Mutating a nanobody against a DUF1330 protein

The target is a DUF1330 domain-containing protein from a species of Aliiglaciecola: MRKENKMTQQHPVHVLAQLRIEDKETFMEHYIKPLQRINSRHEVEVVSASFDIDVIEGDAHHNMTAILKFPSRQVFDAWYADDEYQPLIKIRKRLSDPKTASLICINPGMEVQQDAN

The starting binder is a nanobody of 124 residues: QVQLVESGGGLVQAGDSLRVSCAGSGFTFRLLDMGWFRQAPGKEREFVASISNRGNTEYADSVRGRFTISRDNAESMMYLQMNSLKPEDTAVYYCAAGNIFPGLFDREELIAYWGQGTQVTVSS

Predicted complex (target, then binder):
């Protein structure tokens, strides 16, 4: 029985995309540009995105990083499952090196610590 | 359906002020970077001003100090206040928006959403 929803607790989630893209112009034109319309149907915030990556420590093989914010995990799931996004996912995977690509959803963690002793 | 609709254009005299507006609908307005471009007859479209979703502004050198961009997220409106207008400001002014990369307005070809334009004519 789901006749009413009380105010749903919303815990924002962040998504980290790390890709290696050699054909940047095709990626921008065929993936990034059309992605804007998918993002407009979902409350997606682009927090940061860049092809200008400096490695401060460790080894990183990606050359593109993006950070997205969604108001909840459910909104991320709806965005990822969007029927019009599916062809764009295929384009993204074709244009990126699968050995280094990652798309990580960062769920809410321990946000408040009240341990005084 | 995403829409951007400009209004407030018109004919004014050099030295006058004019405010153009852009109404947005069909998207979450507060999450978008917004901006103004203009195109004079026979010229390429050029950047005028932008305002990020956090309120950070940028201006073309030709309008800095005379034009002010602002936004009202509650009303889904963006504005361009144009003071000390010159005949060379005569153009069609276009509202633009995007939601994918910081610095989007440096790469006009990647901007997803455009209005139809409003004419501003400044006579001497």
């Amino acid at each position: 029985m789901r006749k009413e929803n009380k105010m749903t607790q919303q815990h924002p989630v962040h998504v980290l995309a790390q890709l290696r893209i050699e054909d940047k112009e095709t990626f921008m034109e065929h993936y990034i540009k059309p992605l804007q319309r998918i993002n407009s149907r979902h409350e997606v915030e682009v927090v940061s995105a860049s092809f200008d990556i400096d490695v401060i420590e460790g080894d990183a093989h990606h050359n593109m990083t993006a950070i997205l914010k969604f108001p909840s995990r459910q909104v991320f799931d709806a965005w990822y499952a969007d029927d019009e996004y599916q062809p764009l996912i295929k384009i993204r995977k074709r244009l990126s090196d699968p050995k280094t690509a990652s798309l990580i959803c960062i769920n809410p963690g321990m946000e408040v610590q009240q341990d005084a002793n | 359906q995403v829409q951007l609709v400009e209004s407030g254009g018109g004919l004014v005299q050099a030295g006058d002020s004019l405010r153009v507006s852009c109404a947005g609908s069909g998207f979450t307005f507060r999450l978008l970077d917004m901006g103004w471009f203009r195109q004079a007859p026979g010229k390429e479209r050029e950047f005028v001003a932008s305002i990020s979703n956090r309120g950070n502004t940028e201006y073309a050198d030709s309008v800095r100090g005379r034009f002010t961009i602002s936004r009202d997220n509650a009303e889904s409106m963006m504005y361009l206040q144009m003071n000390s207008l010159k005949p060379e400001d005569t153009a069609v002014y276009y509202c633009a928006a995007g939601n994918i990369f910081p610095g989007l307005f440096d790469r006009e070809e990647l901007i997803a959403y455009w209005g139809q334009g409003t004419q501003v004519t400044v006579s001497s």

Numbering is sequential along each chain and follows no antibody scheme. The site combines a helical stretch of the target, from E25 to S40, with an acidic patch at E43 and E45 and a strand carrying A49. The binder's CDR3 covers the nonpolar target residues M28, I32 and A49, hydrogen-bonds to Q36 and forms a salt bridge to E25. CDR1 and CDR2 meet the acidic patch.

All structures and binding changes here are computed, and none has been checked by experiment. Each mutant is made from the best design so far, called the template, and compared with it.

The first mutant, F101A, ranks about level with the template. Binder F101, in CDR3, lies against target M28, I32 and A49, whereas alanine reaches only A49. Hydrogen bonds from binder A112 and Y113 also disappear. The ring appears dispensable despite its contacts, but the mutation is not kept.

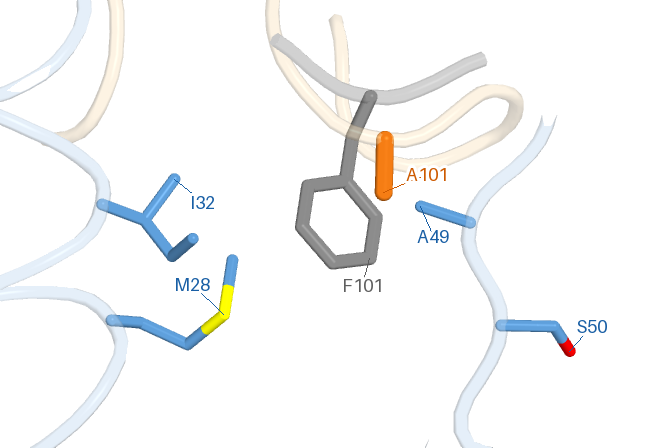
F101A is shown with target M28, I32, A49 and S50, with the old side chain gray, the new one orange and target residues blue. Dashes in these pictures mark polar contacts in a single prediction; the text follows the consensus of the predictions, so the two can differ.

N99L+F101W+L110I+Y113N is predicted to diminish binding. In CDR3, W101 spreads onto target F27, S50, F51 and M64, I110 preserves leucine's contacts, and position 99 remains marginal. N113, however, gives up tyrosine's hydrogen bonds and packing along target Q36, R37 and S40. That loss may outweigh the larger ring, though the effects cannot be separated.

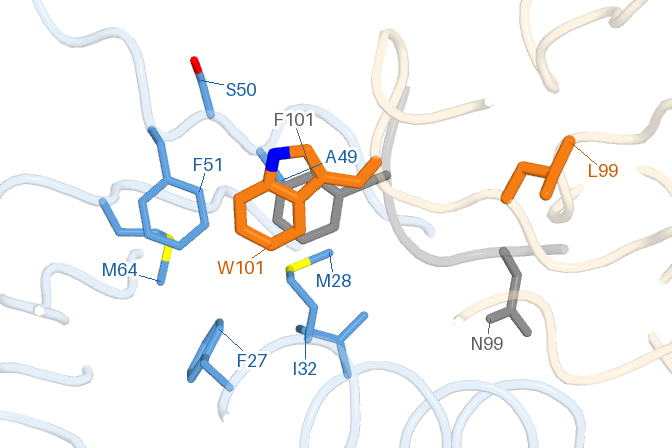
F101W and N99L are shown with target F27, M28, I32, A49, S50, F51 and M64.

L104S+L110R comes out far behind in the prediction. In the template's CDR3, L104 only grazes target Q36, while L110 rests on target M28 and hydrogen-bonds to Q36 through its backbone. The mutant cannot be placed reliably on the target. A charge beside the nonpolar methionine is one plausible cause.

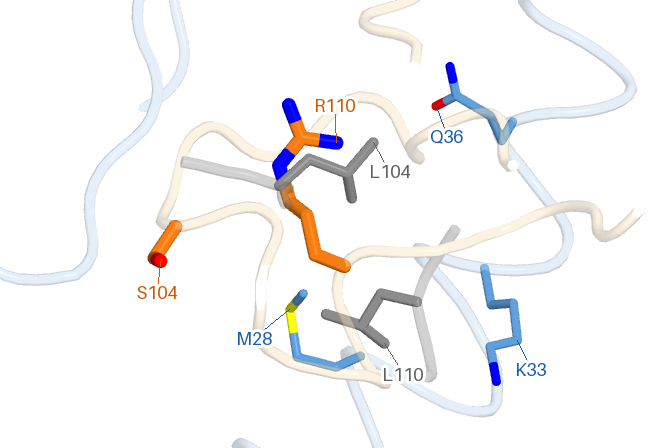
L110R and L104S are shown with target M28, K33 and Q36.

L31W is expected to hurt binding. Leucine at this CDR1 position lies across target E43 and E45. Tryptophan keeps only E45, and binder A112 loses its backbone hydrogen bond to target R37. The bulky ring probably fits this acidic patch less well.

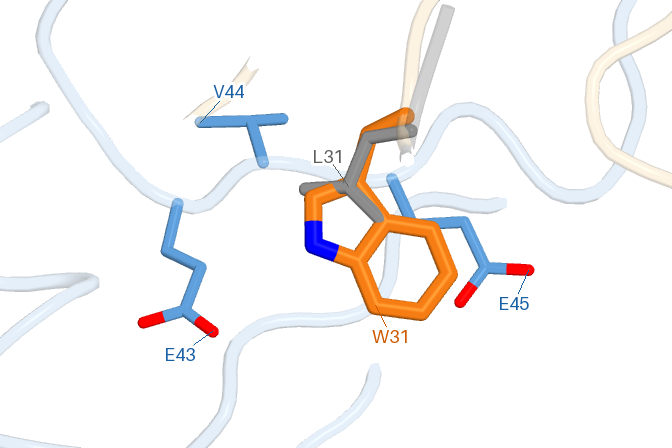
L31W is shown with target E43, V44 and E45.

R54E+N99F gives a large predicted loss. Binder R54, in CDR2, forms a salt bridge with target E45, and N99 sits at the edge of target Q36, N39, S40 and V46. No dependable model of the new complex emerges. Reversing the charge could repel E45, and phenylalanine could crowd a mostly polar spot.

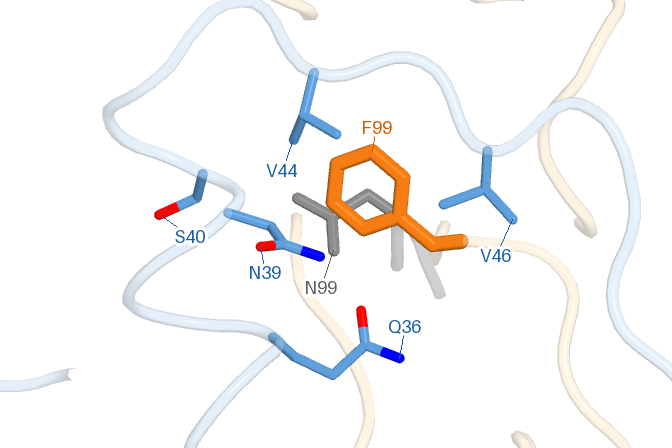
N99F is shown with target Q36, N39, S40, V44 and V46.

L110M+I111G ranks far lower. It replaces the leucine on target M28 and a neighbor that skims target K33, and the resulting binding mode is uncertain. Methionine and glycine both add flexibility, which may unsettle this part of CDR3.

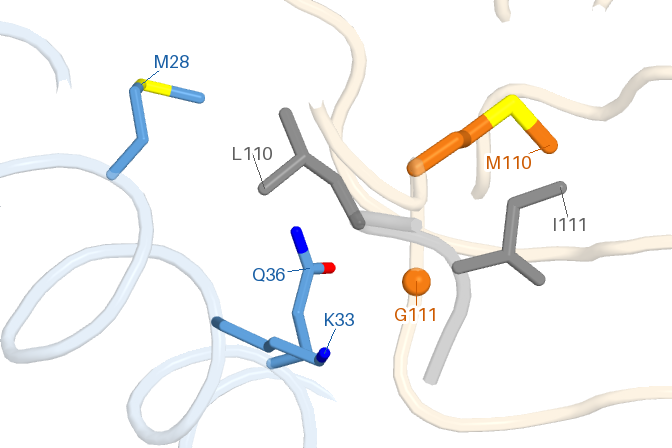
L110M and I111G are shown with target M28, K33 and Q36.

G98A leaves predicted binding essentially unchanged. Either residue at this CDR3 position merely brushes target Q36, and binder A112 and Y113 lose contacts with target R37 at no evident cost. The methyl group seems tolerated but is not adopted.

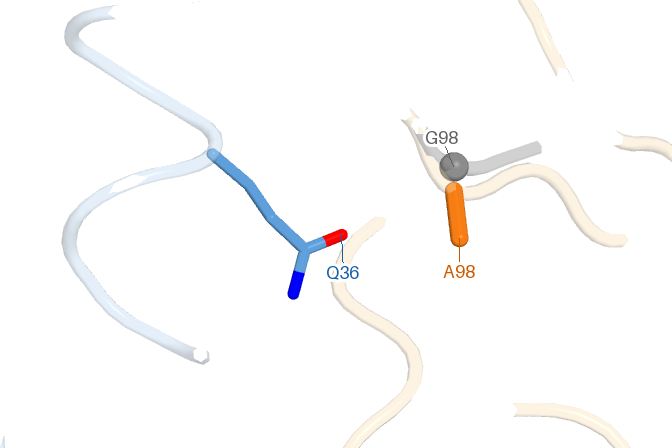
G98A is shown with target Q36.

L110Q is predicted to diminish binding sharply. With leucine's contact on target M28 replaced, the binder finds no convincing placement. This single mutation isolates position 110: glutamine is similar in size but polar, which suggests that a nonpolar side chain is needed here. The starting design is still the template.

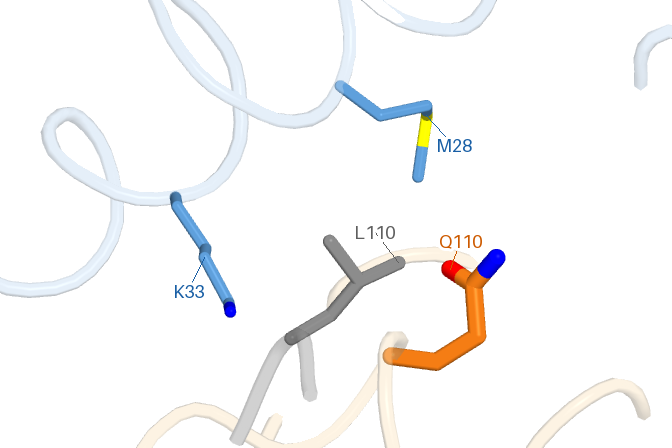
L110Q is shown with target M28 and K33.

L104W+L110F is predicted to boost binding. Where binder L104 hardly met the target, W104 lies against target K24, E25, M28 and F51. Binder F110 retains target M28 and adds E25 and E29, while binder I100 draws away from target I32 and Q36. The broad tryptophan ring plausibly covers surface that leucine could not reach, although neither mutation is tested alone. This mutant becomes the template.

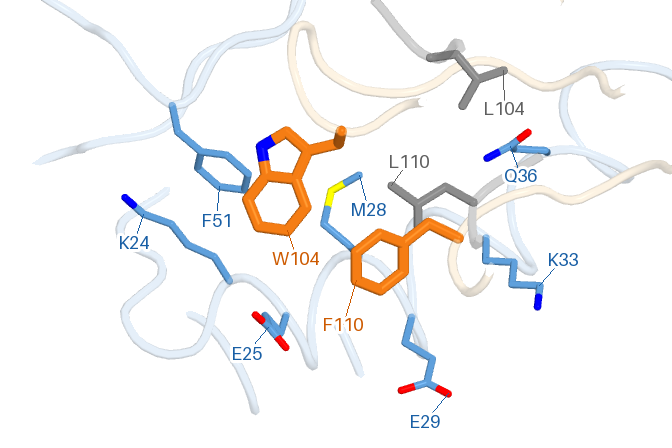
L110F and L104W are shown with target K24, E25, M28, E29, K33, Q36 and F51.

N56S is neutral in the prediction. Neither asparagine nor serine at this CDR2 position makes a lasting contact with the target, and the template stays as it is.

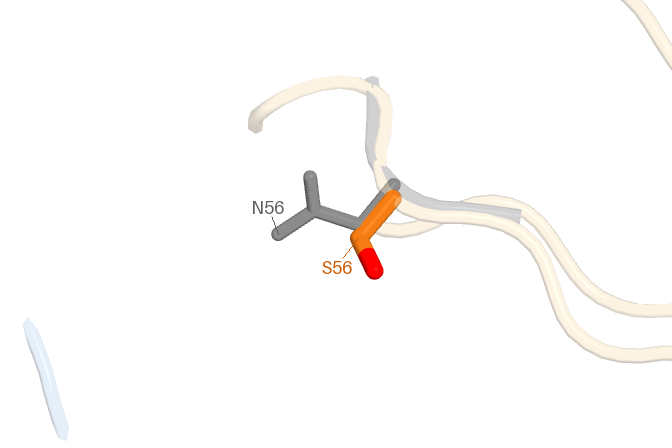
N56S is shown with no target residue near enough to draw.

L32W comes out ahead in the prediction. Leucine at this CDR1 position scarcely reaches target S40, but tryptophan settles against Q36, N39 and S40. Binder N99 gains a hydrogen bond to target N39, and binder R30 pairs with target E43. A flat ring can pack even on polar side chains, and here it seems to fill a gap beside the helix. The mutation is carried forward.

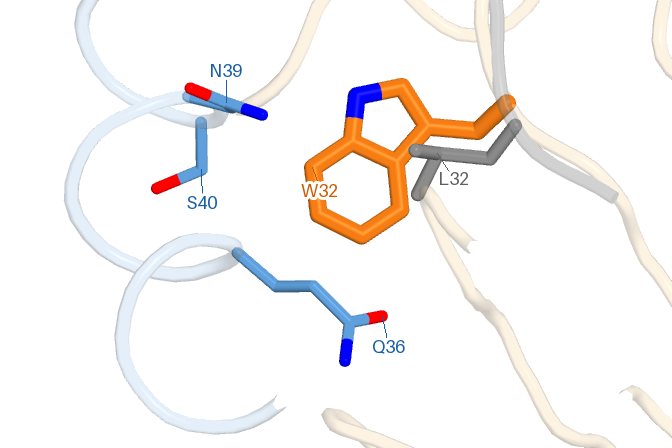
L32W is shown with target Q36, N39 and S40.

W32Y ranks lower than the new template. Tyrosine hydrogen-bonds to the target backbone at Q36 and S40, but its packing shrinks to S40, and binder N99 loses its bond to target N39. The new hydrogen bonds apparently do not make up for the coverage of the larger ring.

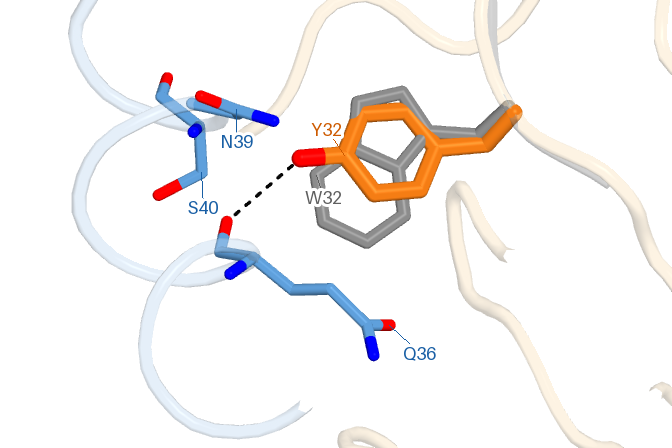
W32Y is shown with target Q36, N39 and S40.

G26Q+R54S+F101W+R107K brings a predicted loss. Binder S54 and K107 lack the salt bridges that the arginines made to target E45 and E25, respectively, even though lysine keeps the charge. Binder W101 gains a hydrogen bond to the backbone of target A49 but leaves F27 and M28, both touched by phenylalanine in this template. Binder position 26 stays peripheral. The missing salt bridges are a reasonable explanation, but the tryptophan may also contribute.

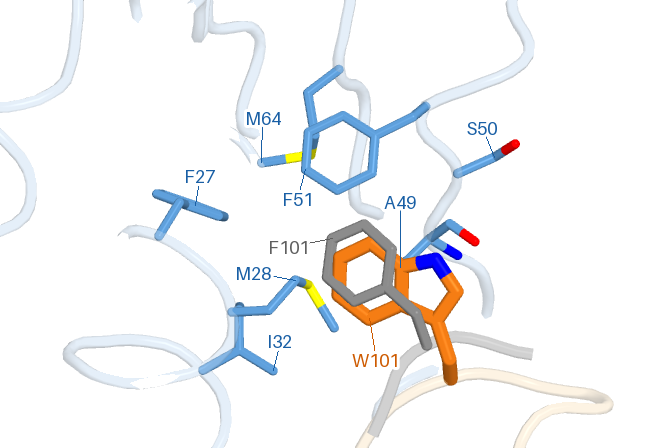
F101W is shown with target F27, M28, I32, A49, S50, F51 and M64.

L31N+R54W+F101D+F110Y falls far behind in the prediction. The binder shifts to a different surface: W54 meets target Y80, A81 and Q86, D101 meets R94, Y110 lies along R94 to P98, and N31 makes no stable contact. Removing a salt bridge while putting an acid against the nonpolar patch probably spoils the original fit. New contacts elsewhere are not in themselves a sign of improvement.

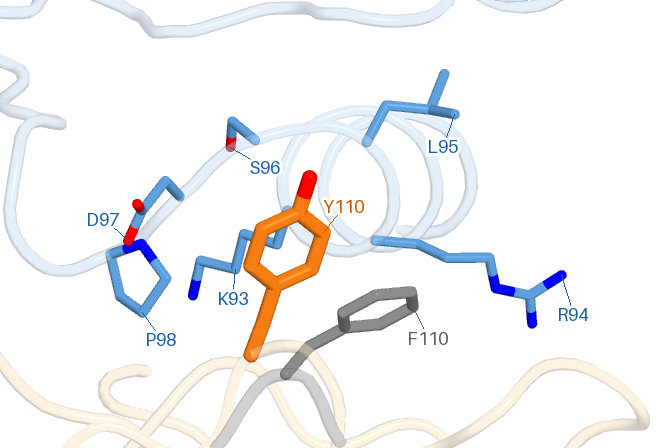
F110Y is shown with target K93 through P98, with the old binder laid onto the new pose.

W32N+I100V is expected to hurt binding greatly. Binder N32 loses tryptophan's hold on target Q36, N39 and S40, and the shorter V100 only skims target M28. The links from binder R30 to target E43 and from binder N99 to target N39 also vanish. This agrees with a preference for a large ring at binder position 32, though valine may share the responsibility.

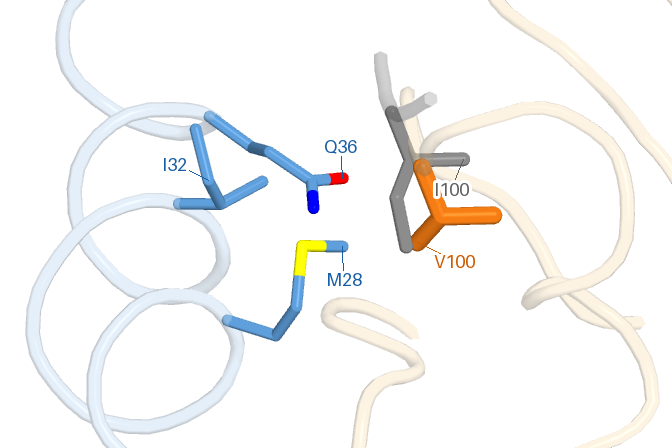
I100V is shown with target M28, I32 and Q36.

D33S+N56S+F101A+F110L yields a predicted gain. Binder A101 retreats from phenylalanine's wide footprint to target A49 alone, while W104 now reaches target I32, perhaps using the vacated room. Binder L110 drops target E29 but keeps M28 and the backbone bond to Q36, and binder N53 gains a hydrogen bond to target E45. Binder positions 33 and 56 have no steady contacts before or after, so contacts do not explain any part they play. F101A and N56S were each neutral on earlier templates, and no single mutation can take the credit. The whole set is kept.

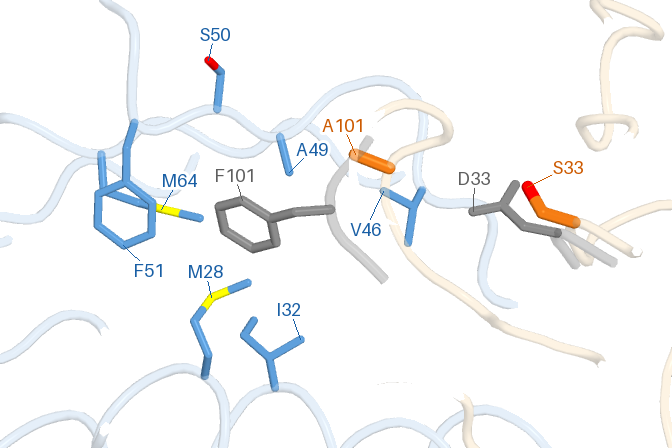
F101A and D33S are shown with target M28, I32, V46, A49, S50, F51 and M64.

This mutant is the best design overall, ranking far higher than the start with a confidently predicted interface. Position 110 has returned to leucine, so the net change is L32W+D33S+N56S+F101A+L104W: QVQLVESGGGLVQAGDSLRVSCAGSGFTFRLWSMGWFRQAPGKEREFVASISNRGSTEYADSVRGRFTISRDNAESMMYLQMNSLKPEDTAVYYCAAGNIAPGWFDREELIAYWGQGTQVTVSS

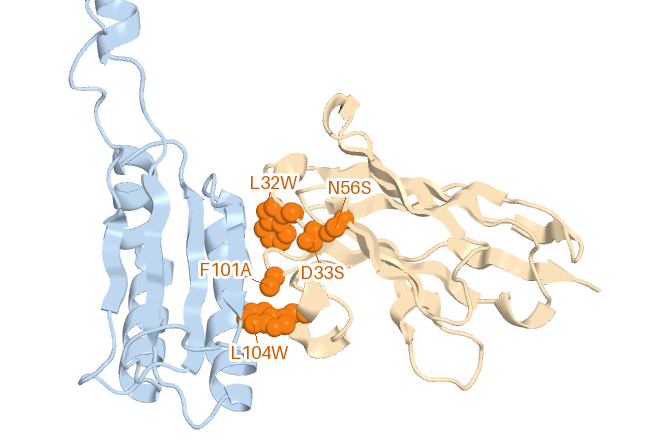
The final complex is shown with the target pale blue, the binder pale orange and side chains that differ from the start as orange spheres.

The predictions favor a binder that covers the target's nonpolar patch and the adjoining helix. Tryptophan at binder position 104 spans target M28, I32, A49 and F51, leucine or phenylalanine at 110 rests on M28, and alanine suffices at 101. Tryptophan is preferred at binder position 32, against target Q36 and S40. Polar contacts complete the interface: binder N99 bonds to target Q36, N39 and V44, N53 to target E45, and R107 to target E25, while binder L31 lies across the acidic patch.

The predictions disfavor a polar side chain at binder position 110, one smaller than tryptophan at 32 and tryptophan at 31. With less certainty, because the evidence comes from combined mutations, they also argue against replacing the arginines at 54 and 107, placing an acid at 101 or introducing glycine at 111.